# Antibody Fv design against a Paenibacillus LXG domain-containing protein

Target, a Paenibacillus LXG domain-containing protein: MFGLSRANNDVKSLEAAQELLSALETLKGRLNTAFKDRVIDTGYYQSVRADTHSIEQTLRTFALHHERSYNRSVGFVERMQQQQPKGMLSK

Starting Fv, numbered sequentially along each chain: VH: EVQLQQSGAELARPGASVKLSCKASGYVFMLYTMQWVKQRPGQGLEWIGAINPLKGKTRYIQNFKGKATLTADKSSSTAYMQLSSLASEDSAVYYCARSLGTNGNSPLEYWGQGTSVTVSS VL: DIVMTQSPASLSMAIGEKVTIRCITSTDIDDYLNWYQQKPGEPPKLLISEAYFRQPGVPSRFSSSGYGTDFVFTIENMLSEDVADYYCLQTYSSLFTFGGGTKLEIK

Predicted structure:
């Protein structure tokens, strides 16, 4: 029971991370277009790209944590089922 | 480093089924859509469909509905494609490919090496 | 499904010549058009995303332009290493479609 609740929370966290990373990808696309069209200069472009990269690294670390947490919860339940004594499974 | 390792070549008879695998490493598997592409010998690329491993949501082009079934195993970071009711036109190389970004509509950037499926009558 | 009409189906060019490949779409796809190169025995390689953005490591002689339904891919100053098959891919729809491909050979 509690393992499934934790796994569901990990999925919600991964969904949030996916949505935020996708929004940053859209932002980077608009920055690239603005830079290509010379609306922004190299210094501003590089500064905003660096800030975006820092945020992406944080979100990827957050996502990695929740993927590992999800897999530990689900893997534990699966291993418990496989490691039950034969007598218990037969009965 | 992002890597997609696909299962080995398959030789099958008409009417059989095969299940191809694509093991991912070097990234957070659940963040990215896995996509599948068919290429018959000497022919062009055909997009089959995609799976979001996080929720298991799938999309298929019409020609592959009922032919291909996409699944993913989060704990092993492995995507699968099952091809059913094999016929000679299913003989092809099949690629898995990860999206460039986390947006499900991102183009394919990282490709597996391909799995050859041969259906002999 | 969005139909992608890629032309020409095959093309023979001399070293140093300009290569032009077109991709026409059945519906407006904004700039969600991508270009791939595939050499024999290899998986495809993404060269240009979203009509304009050259991927890292791709030489500047490769370029693309277009918006809506009419897209052009160009190789300036063809080299022997550019011999390959080329494909456009639309990513506007949730159901992607490839163009029919262009086989590029040395004359």

All structures and binding effects described here came from computational prediction, not laboratory measurement.

## 1. Heavy-chain L31M+Y32W, light-chain Y52K+F53Y

In the starting design, the first template, heavy-chain L31 (CDR-H1) packed against target A17, Q18, L21 and A63, and neighboring Y32 hydrogen-bonded to target R60. In light-chain CDR-L2, Y52 grazed target K36 and F53 lay against target N32. With these four edits, predicted binding went down.

The pose shifted. Heavy-chain M31 packed only on target L14 and Q18, and W32, lacking tyrosine's hydroxyl, traded the R60 bond for packing on target E67. Light-chain K52 lost contact and Y53 moved to target H53. No single edit could be blamed.

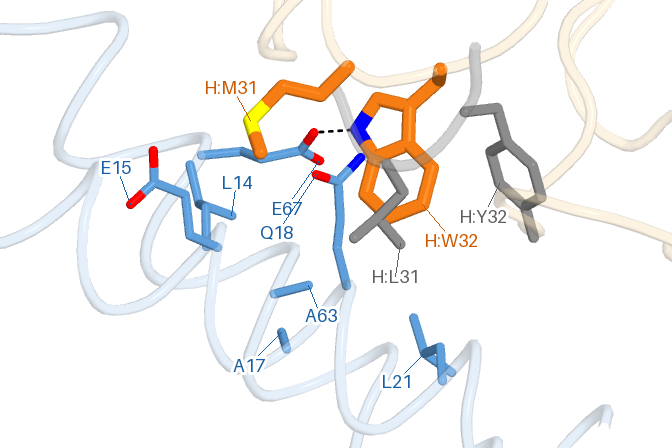
Heavy-chain L31M+Y32W near target L14, Q18, L21, A63 and E67, with old side chains gray, new ones orange and target residues blue. Throughout, dashed lines are the polar contacts of just the one model drawn; some don't hold up in repeat predictions, and the text doesn't count them.

## 2. Heavy-chain L31D+L54V+T102N, light-chain F53Y

Heavy-chain L54 (CDR-H2) covered target V11, L14 and E15, while T102 (CDR-H3) packed on target L21 and hydrogen-bonded to S22 and E25. Heavy-chain L31 and light-chain F53 sat as before. Introducing the four edits decreased predicted affinity.

The Fv docked differently. Heavy-chain D31 only brushed target L14, V54 lost contact and N102 lay on target Q18, while light-chain Y53 met target H53. Placing a charge in L31's largely nonpolar site may have contributed.

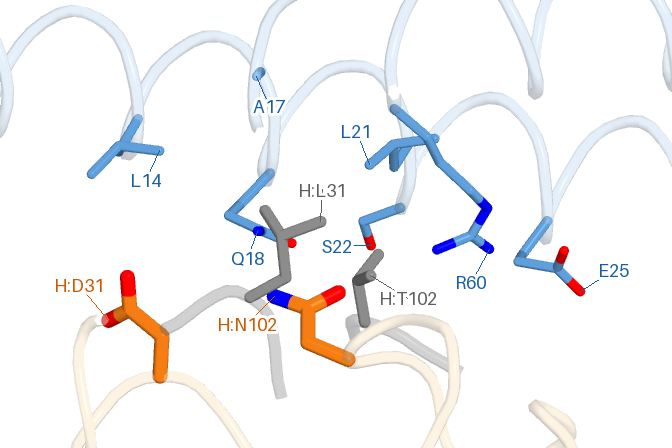
Heavy-chain T102N+L31D near target Q18, L21, S22 and E25.

## 3. Light-chain Y52E

Light-chain Y52 made only glancing contact with target K36. The Y52E mutant was predicted to bind about as well as the template, which was retained.

E52 formed a salt bridge with K36, while heavy-chain L54 lost target V11. Exposed ion pairs often gain little over solvation by water, which may explain the result.

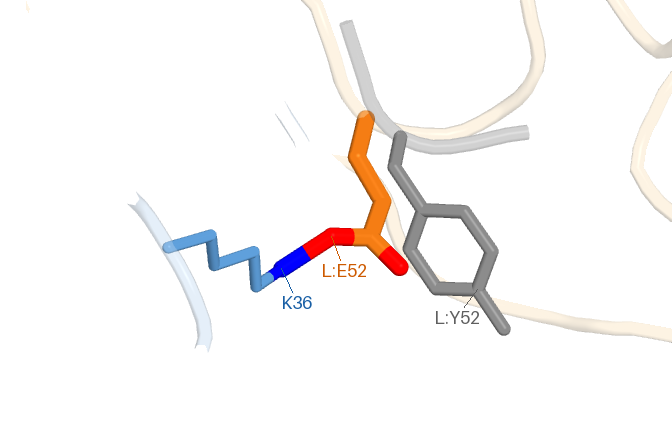
Light-chain Y52E beside target K36.

## 4. Heavy-chain G101H

Heavy-chain G101, in CDR-H3, lightly touched target E25. For G101H, predicted binding was lower.

H101 packed on and hydrogen-bonded to E25, but heavy-chain T102 lost its own bonds to that residue. The histidine apparently displaced a better arrangement.

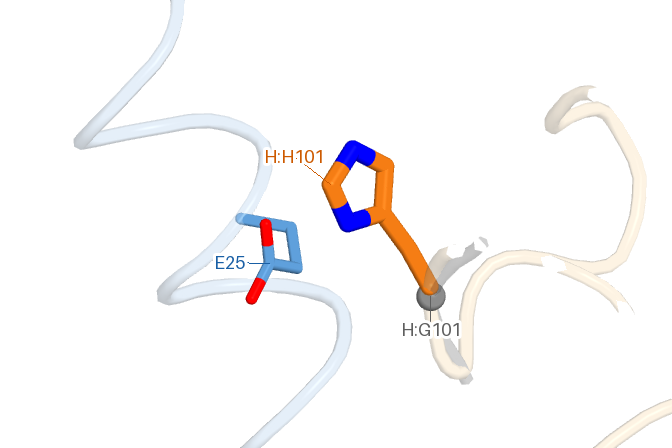
Heavy-chain G101H beside target E25.

## 5. Heavy-chain G104P

Heavy-chain G104, also in CDR-H3, had no stable contact with the target. With proline here, predicted binding went up, and this mutant became the template.

P104 made no lasting contact either, but heavy-chain T102 gained a backbone hydrogen bond to target S22. Proline restricts backbone motion and may have held the loop in a binding-ready shape.

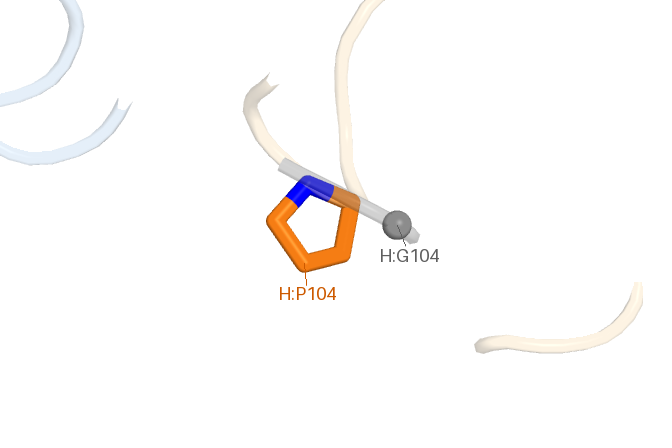
Heavy-chain G104P, with no target residue close enough to draw.

## 6. Heavy-chain T102S

Heavy-chain T102 now packed on target L21 and hydrogen-bonded to Q18, S22 and E25. Introducing T102S decreased predicted affinity.

S102 kept the L21 contact and the backbone bond to E25, but lost the bonds to Q18 and S22. Serine retains the hydroxyl, so threonine's methyl group probably mattered for seating the residue.

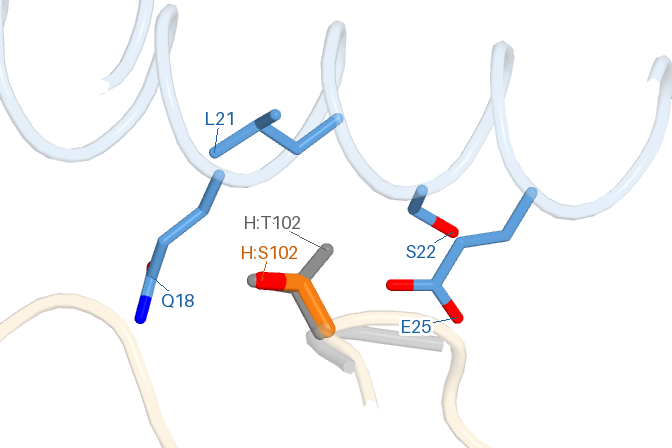
Heavy-chain T102S among target Q18, L21, S22 and E25.

## 7. Heavy-chain T102V

This edit replaced the heavy-chain T102 hydroxyl, near target Q18 and S22, with a methyl group. The T102V mutant was predicted to bind more avidly than the template and replaced it.

V102 packed on target L21 and S22 and kept the backbone bond to E25. Heavy-chain N103 gained packing and a hydrogen bond with S22, although L31 lost target A17. Taken with T102S, this suggested that branched shape and nonpolar packing mattered more than the hydroxyl.

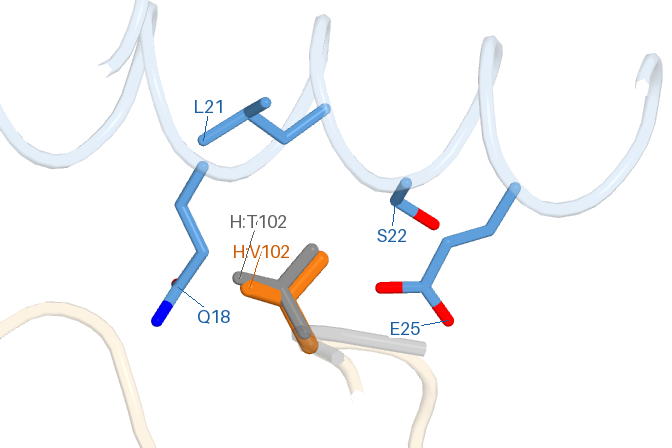
Heavy-chain T102V among target Q18, L21, S22 and E25.

## 8. Heavy-chain L31P

Heavy-chain L31 packed on target Q18, L21 and A63, and its backbone hydrogen-bonded to Q18. For L31P, predicted binding was far lower.

The pose changed, leaving P31 just grazing Q18. Proline lacks both leucine's reach and a backbone NH, and it may also have distorted CDR-H1.

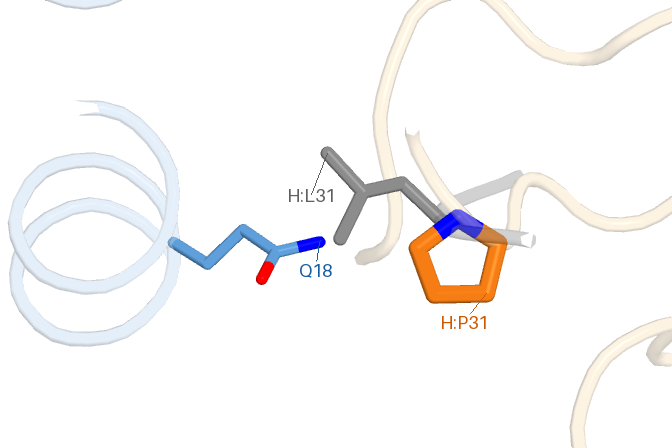
Heavy-chain L31P near target Q18, with the old binder laid onto the new pose.

## 9. Heavy-chain V28K

Heavy-chain V28, in CDR-H1, nestled against target A63, L64 and E67. With lysine here, predicted binding went down sharply.

The Fv adopted another pose, with K28 against target V11. Despite the nearby glutamate, a long, charged side chain probably fitted poorly on the nonpolar A63 and L64 patch.

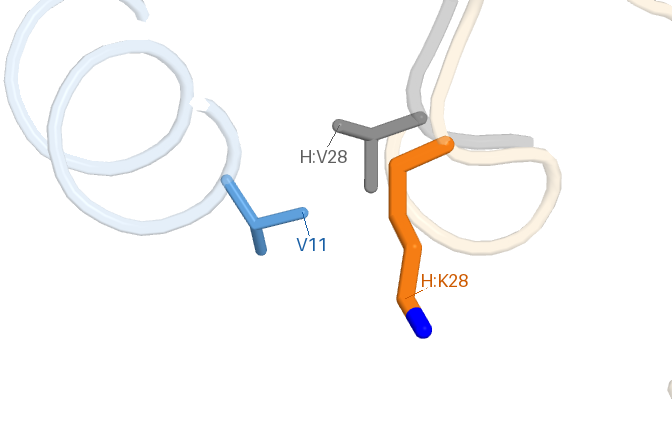
Heavy-chain V28K near target V11, with the old binder laid onto the new pose.

## 10. Heavy-chain M30K

Heavy-chain M30, in CDR-H1, packed on target L14, E67 and Y70, with a backbone hydrogen bond to E67. Introducing M30K decreased predicted affinity.

In the altered pose, K30 only skimmed target V11 and E15. Lysine is similar in length to methionine, so its charge was the likelier problem between leucine and tyrosine.

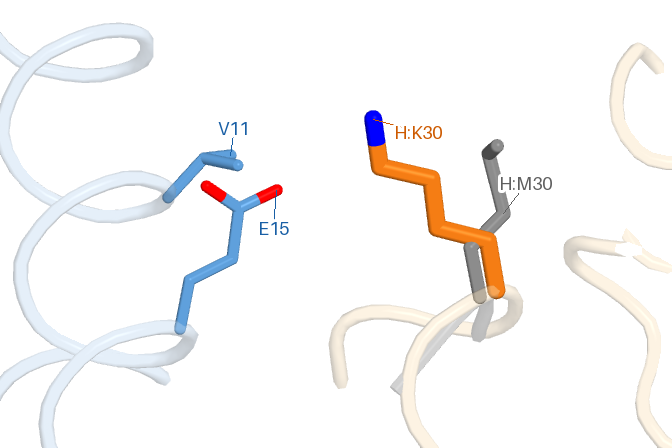
Heavy-chain M30K near target V11 and E15, with the old binder laid onto the new pose.

## 11. Heavy-chain K55N

Heavy-chain K55, in CDR-H2, rested against target E15. The K55N mutant was predicted to bind less avidly than the template.

N55 made no stable contact, perhaps because it was shorter and uncharged. Heavy-chain L31 regained target A17, but N103 lost its contacts with target S22, so the cost may have been partly indirect.

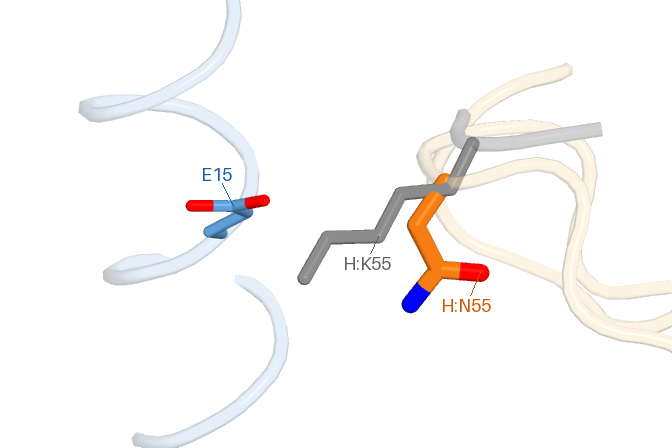
Heavy-chain K55N near target E15.

## 12. Light-chain Y52S

In the current template, light-chain Y52 packed on target K36. For Y52S, predicted binding was steady, and the edit was not kept.

S52 hardly reached K36, suggesting that the aromatic ring had contributed little.

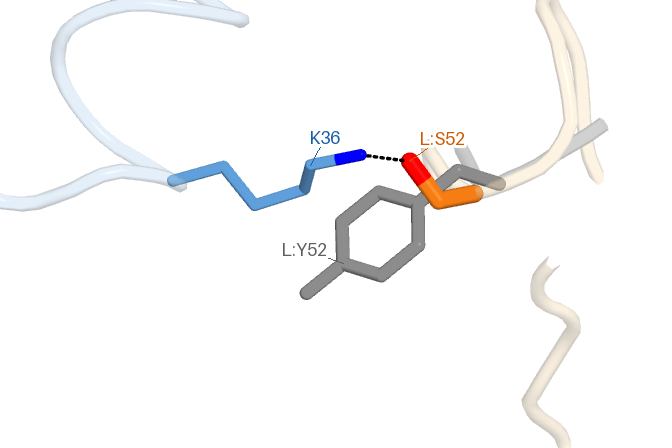
Light-chain Y52S near target K36.

## 13. Heavy-chain F29A+L54I+K55I, light-chain Y52G

The backbone of heavy-chain F29 hydrogen-bonded to target E67, L54 packed on target L14 and E15, and K55 also touched E15. Light-chain Y52 lay against target K36. With all four edits, predicted binding stayed put, as did the template.

The Fv docked differently, with heavy-chain A29 brushing E67 and the other three residues out of stable contact. These losses did not explain the level outcome.

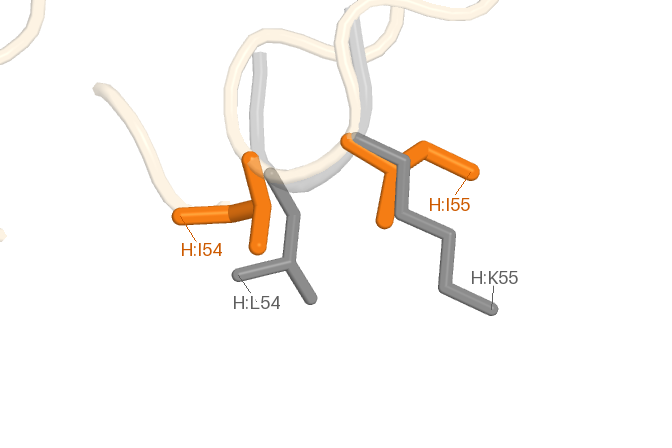
Heavy-chain L54I+K55I, with the old binder laid onto the new pose and no target residue close enough to draw.

## 14. Heavy-chain G56D+N103K+E109A, light-chain F53M

Heavy-chain N103 packed on and hydrogen-bonded to target S22 and E25, while G56 (CDR-H2) and E109 (CDR-H3) had no stable contacts. Light-chain F53 lay against target N32. Introducing these edits increased predicted affinity, and all four entered the template.

Heavy-chain K103 lost the S22 hydrogen bond but kept the other contacts and reached target T26, packing and hydrogen-bonding there. Heavy-chain V102 gained target Q18, L31 lost target L21, and D56 and A109 stayed clear. Light-chain M53 remained on N32. Lysine's reach and its charge near E25 may have helped, but no mutant isolated that edit.

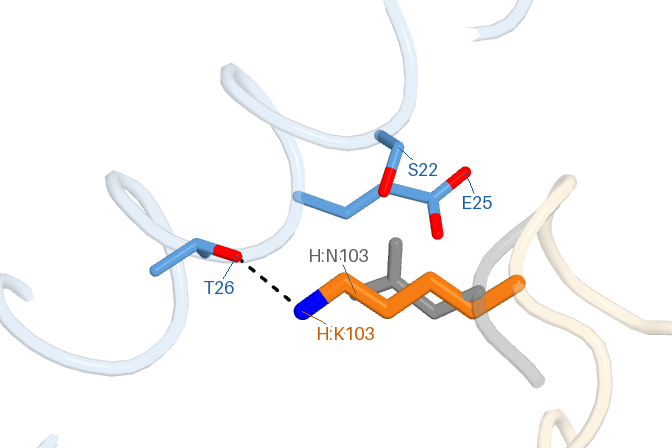
Heavy-chain N103K beside target S22, E25 and T26.

## 15. Light-chain Y52E

Light-chain Y52 still packed on target K36. In this background, the Y52E mutant was predicted to bind about as well as the template and was not adopted.

The salt bridge with K36 formed again, while heavy-chain K103 lost its backbone bond to target E25. Once more, the ion pair brought no apparent net gain.

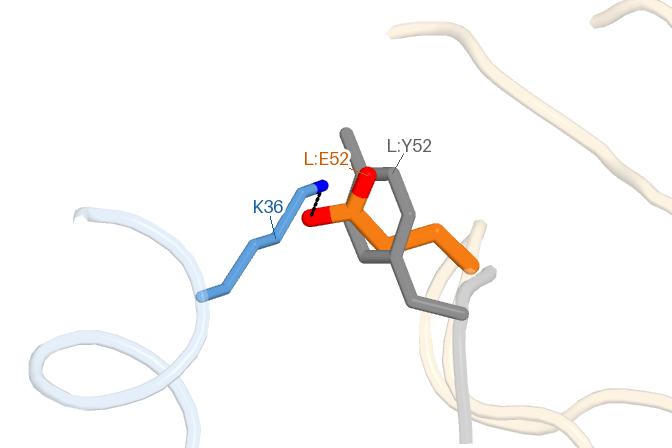
Light-chain Y52E beside target K36.

## 16. Light-chain R54L

Light-chain R54, in CDR-L2, had no lasting target contact. For R54L, predicted binding was steady, and the template was retained.

L54 also stayed clear of the target, which probably explained why removing the charge mattered so little.

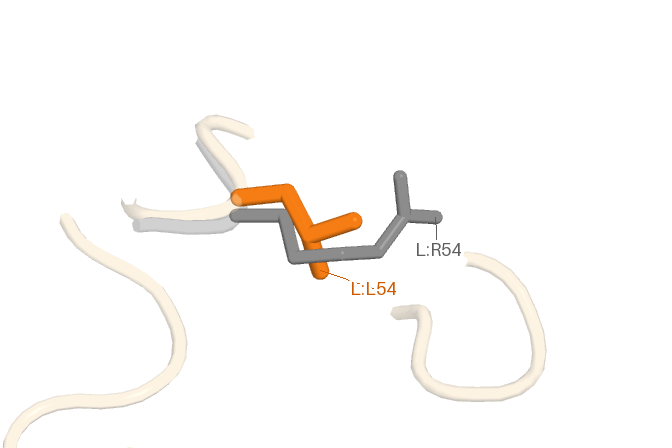
Light-chain R54L, with no target residue close enough to draw.

## 17. Heavy-chain V28D+L31F+L54E, light-chain Y52R

Heavy-chain V28 packed on target A63, L64 and E67, L31 on target Q18 and A63, and L54 on target L14 and E15. Light-chain Y52 touched target K36. With these edits, predicted binding went down steeply.

The complex could not be modelled reliably, so the new contacts were unknown. In the template's pose, heavy-chain D28 and E54 would have faced target glutamates and nonpolar residues, and F31 would have added bulk. Any of these might have contributed.

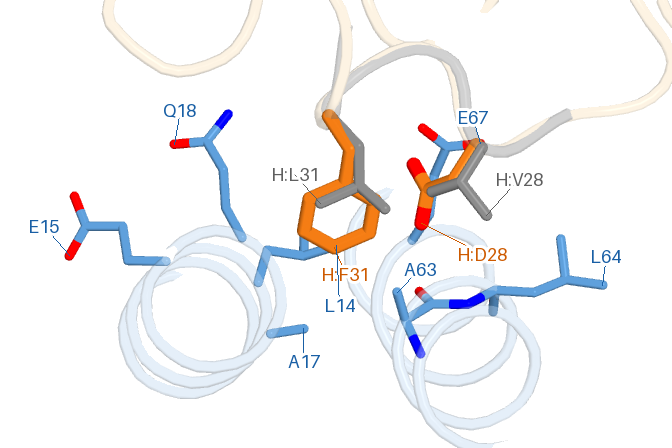
Heavy-chain L31F+V28D near target Q18, A63, L64 and E67, with the mutant laid onto the earlier design's pose.

## Best design and what the target favors

Mutant 14 was the best design, carrying heavy-chain G56D+T102V+N103K+G104P+E109A and light-chain F53M. It was predicted to bind far better than the starting Fv, with a confidently modelled interface.

Final sequence: VH: EVQLQQSGAELARPGASVKLSCKASGYVFMLYTMQWVKQRPGQGLEWIGAINPLKDKTRYIQNFKGKATLTADKSSSTAYMQLSSLASEDSAVYYCARSLGVKPNSPLAYWGQGTSVTVSS VL: DIVMTQSPASLSMAIGEKVTIRCITSTDIDDYLNWYQQKPGEPPKLLISEAYMRQPGVPSRFSSSGYGTDFVFTIENMLSEDVADYYCLQTYSSLFTFGGGTKLEIK

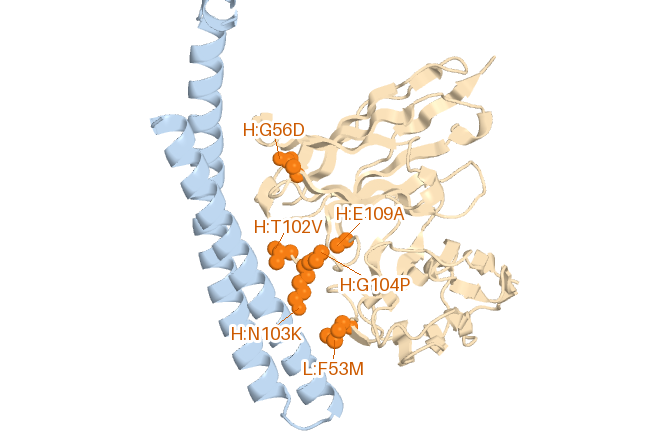
The final complex, with the target pale blue, the binder pale orange and side chains that differ from the start as orange spheres.

The predictions favored a heavy-chain grip on the target's helices. In CDR-H1, that meant nonpolar side chains: compact V28 on target A63 and L64, M30 against target L14 and Y70, and L31 on target Q18 and A63. Backbone hydrogen bonds to target E67 and Q18 supported them, as did heavy-chain Y32's bond to target R60. Heavy-chain L54 covered target L14 and E15, and framework K74 met target Y70 and N71.

In heavy-chain CDR-H3, the predictions favored a small, branched, nonpolar residue at 102 against target L21 and S22, proline at 104, and backbone bonds to target E25. Lysine at 103, reaching target T26, belonged to a favorable combination. Light-chain 52 tolerated varied side chains, and its salt bridge to target K36 offered no predicted advantage.

On the heavy chain, the predictions argued against lysine at 28 or 30, proline at 31, asparagine at 55, histidine at 101 and serine at 102.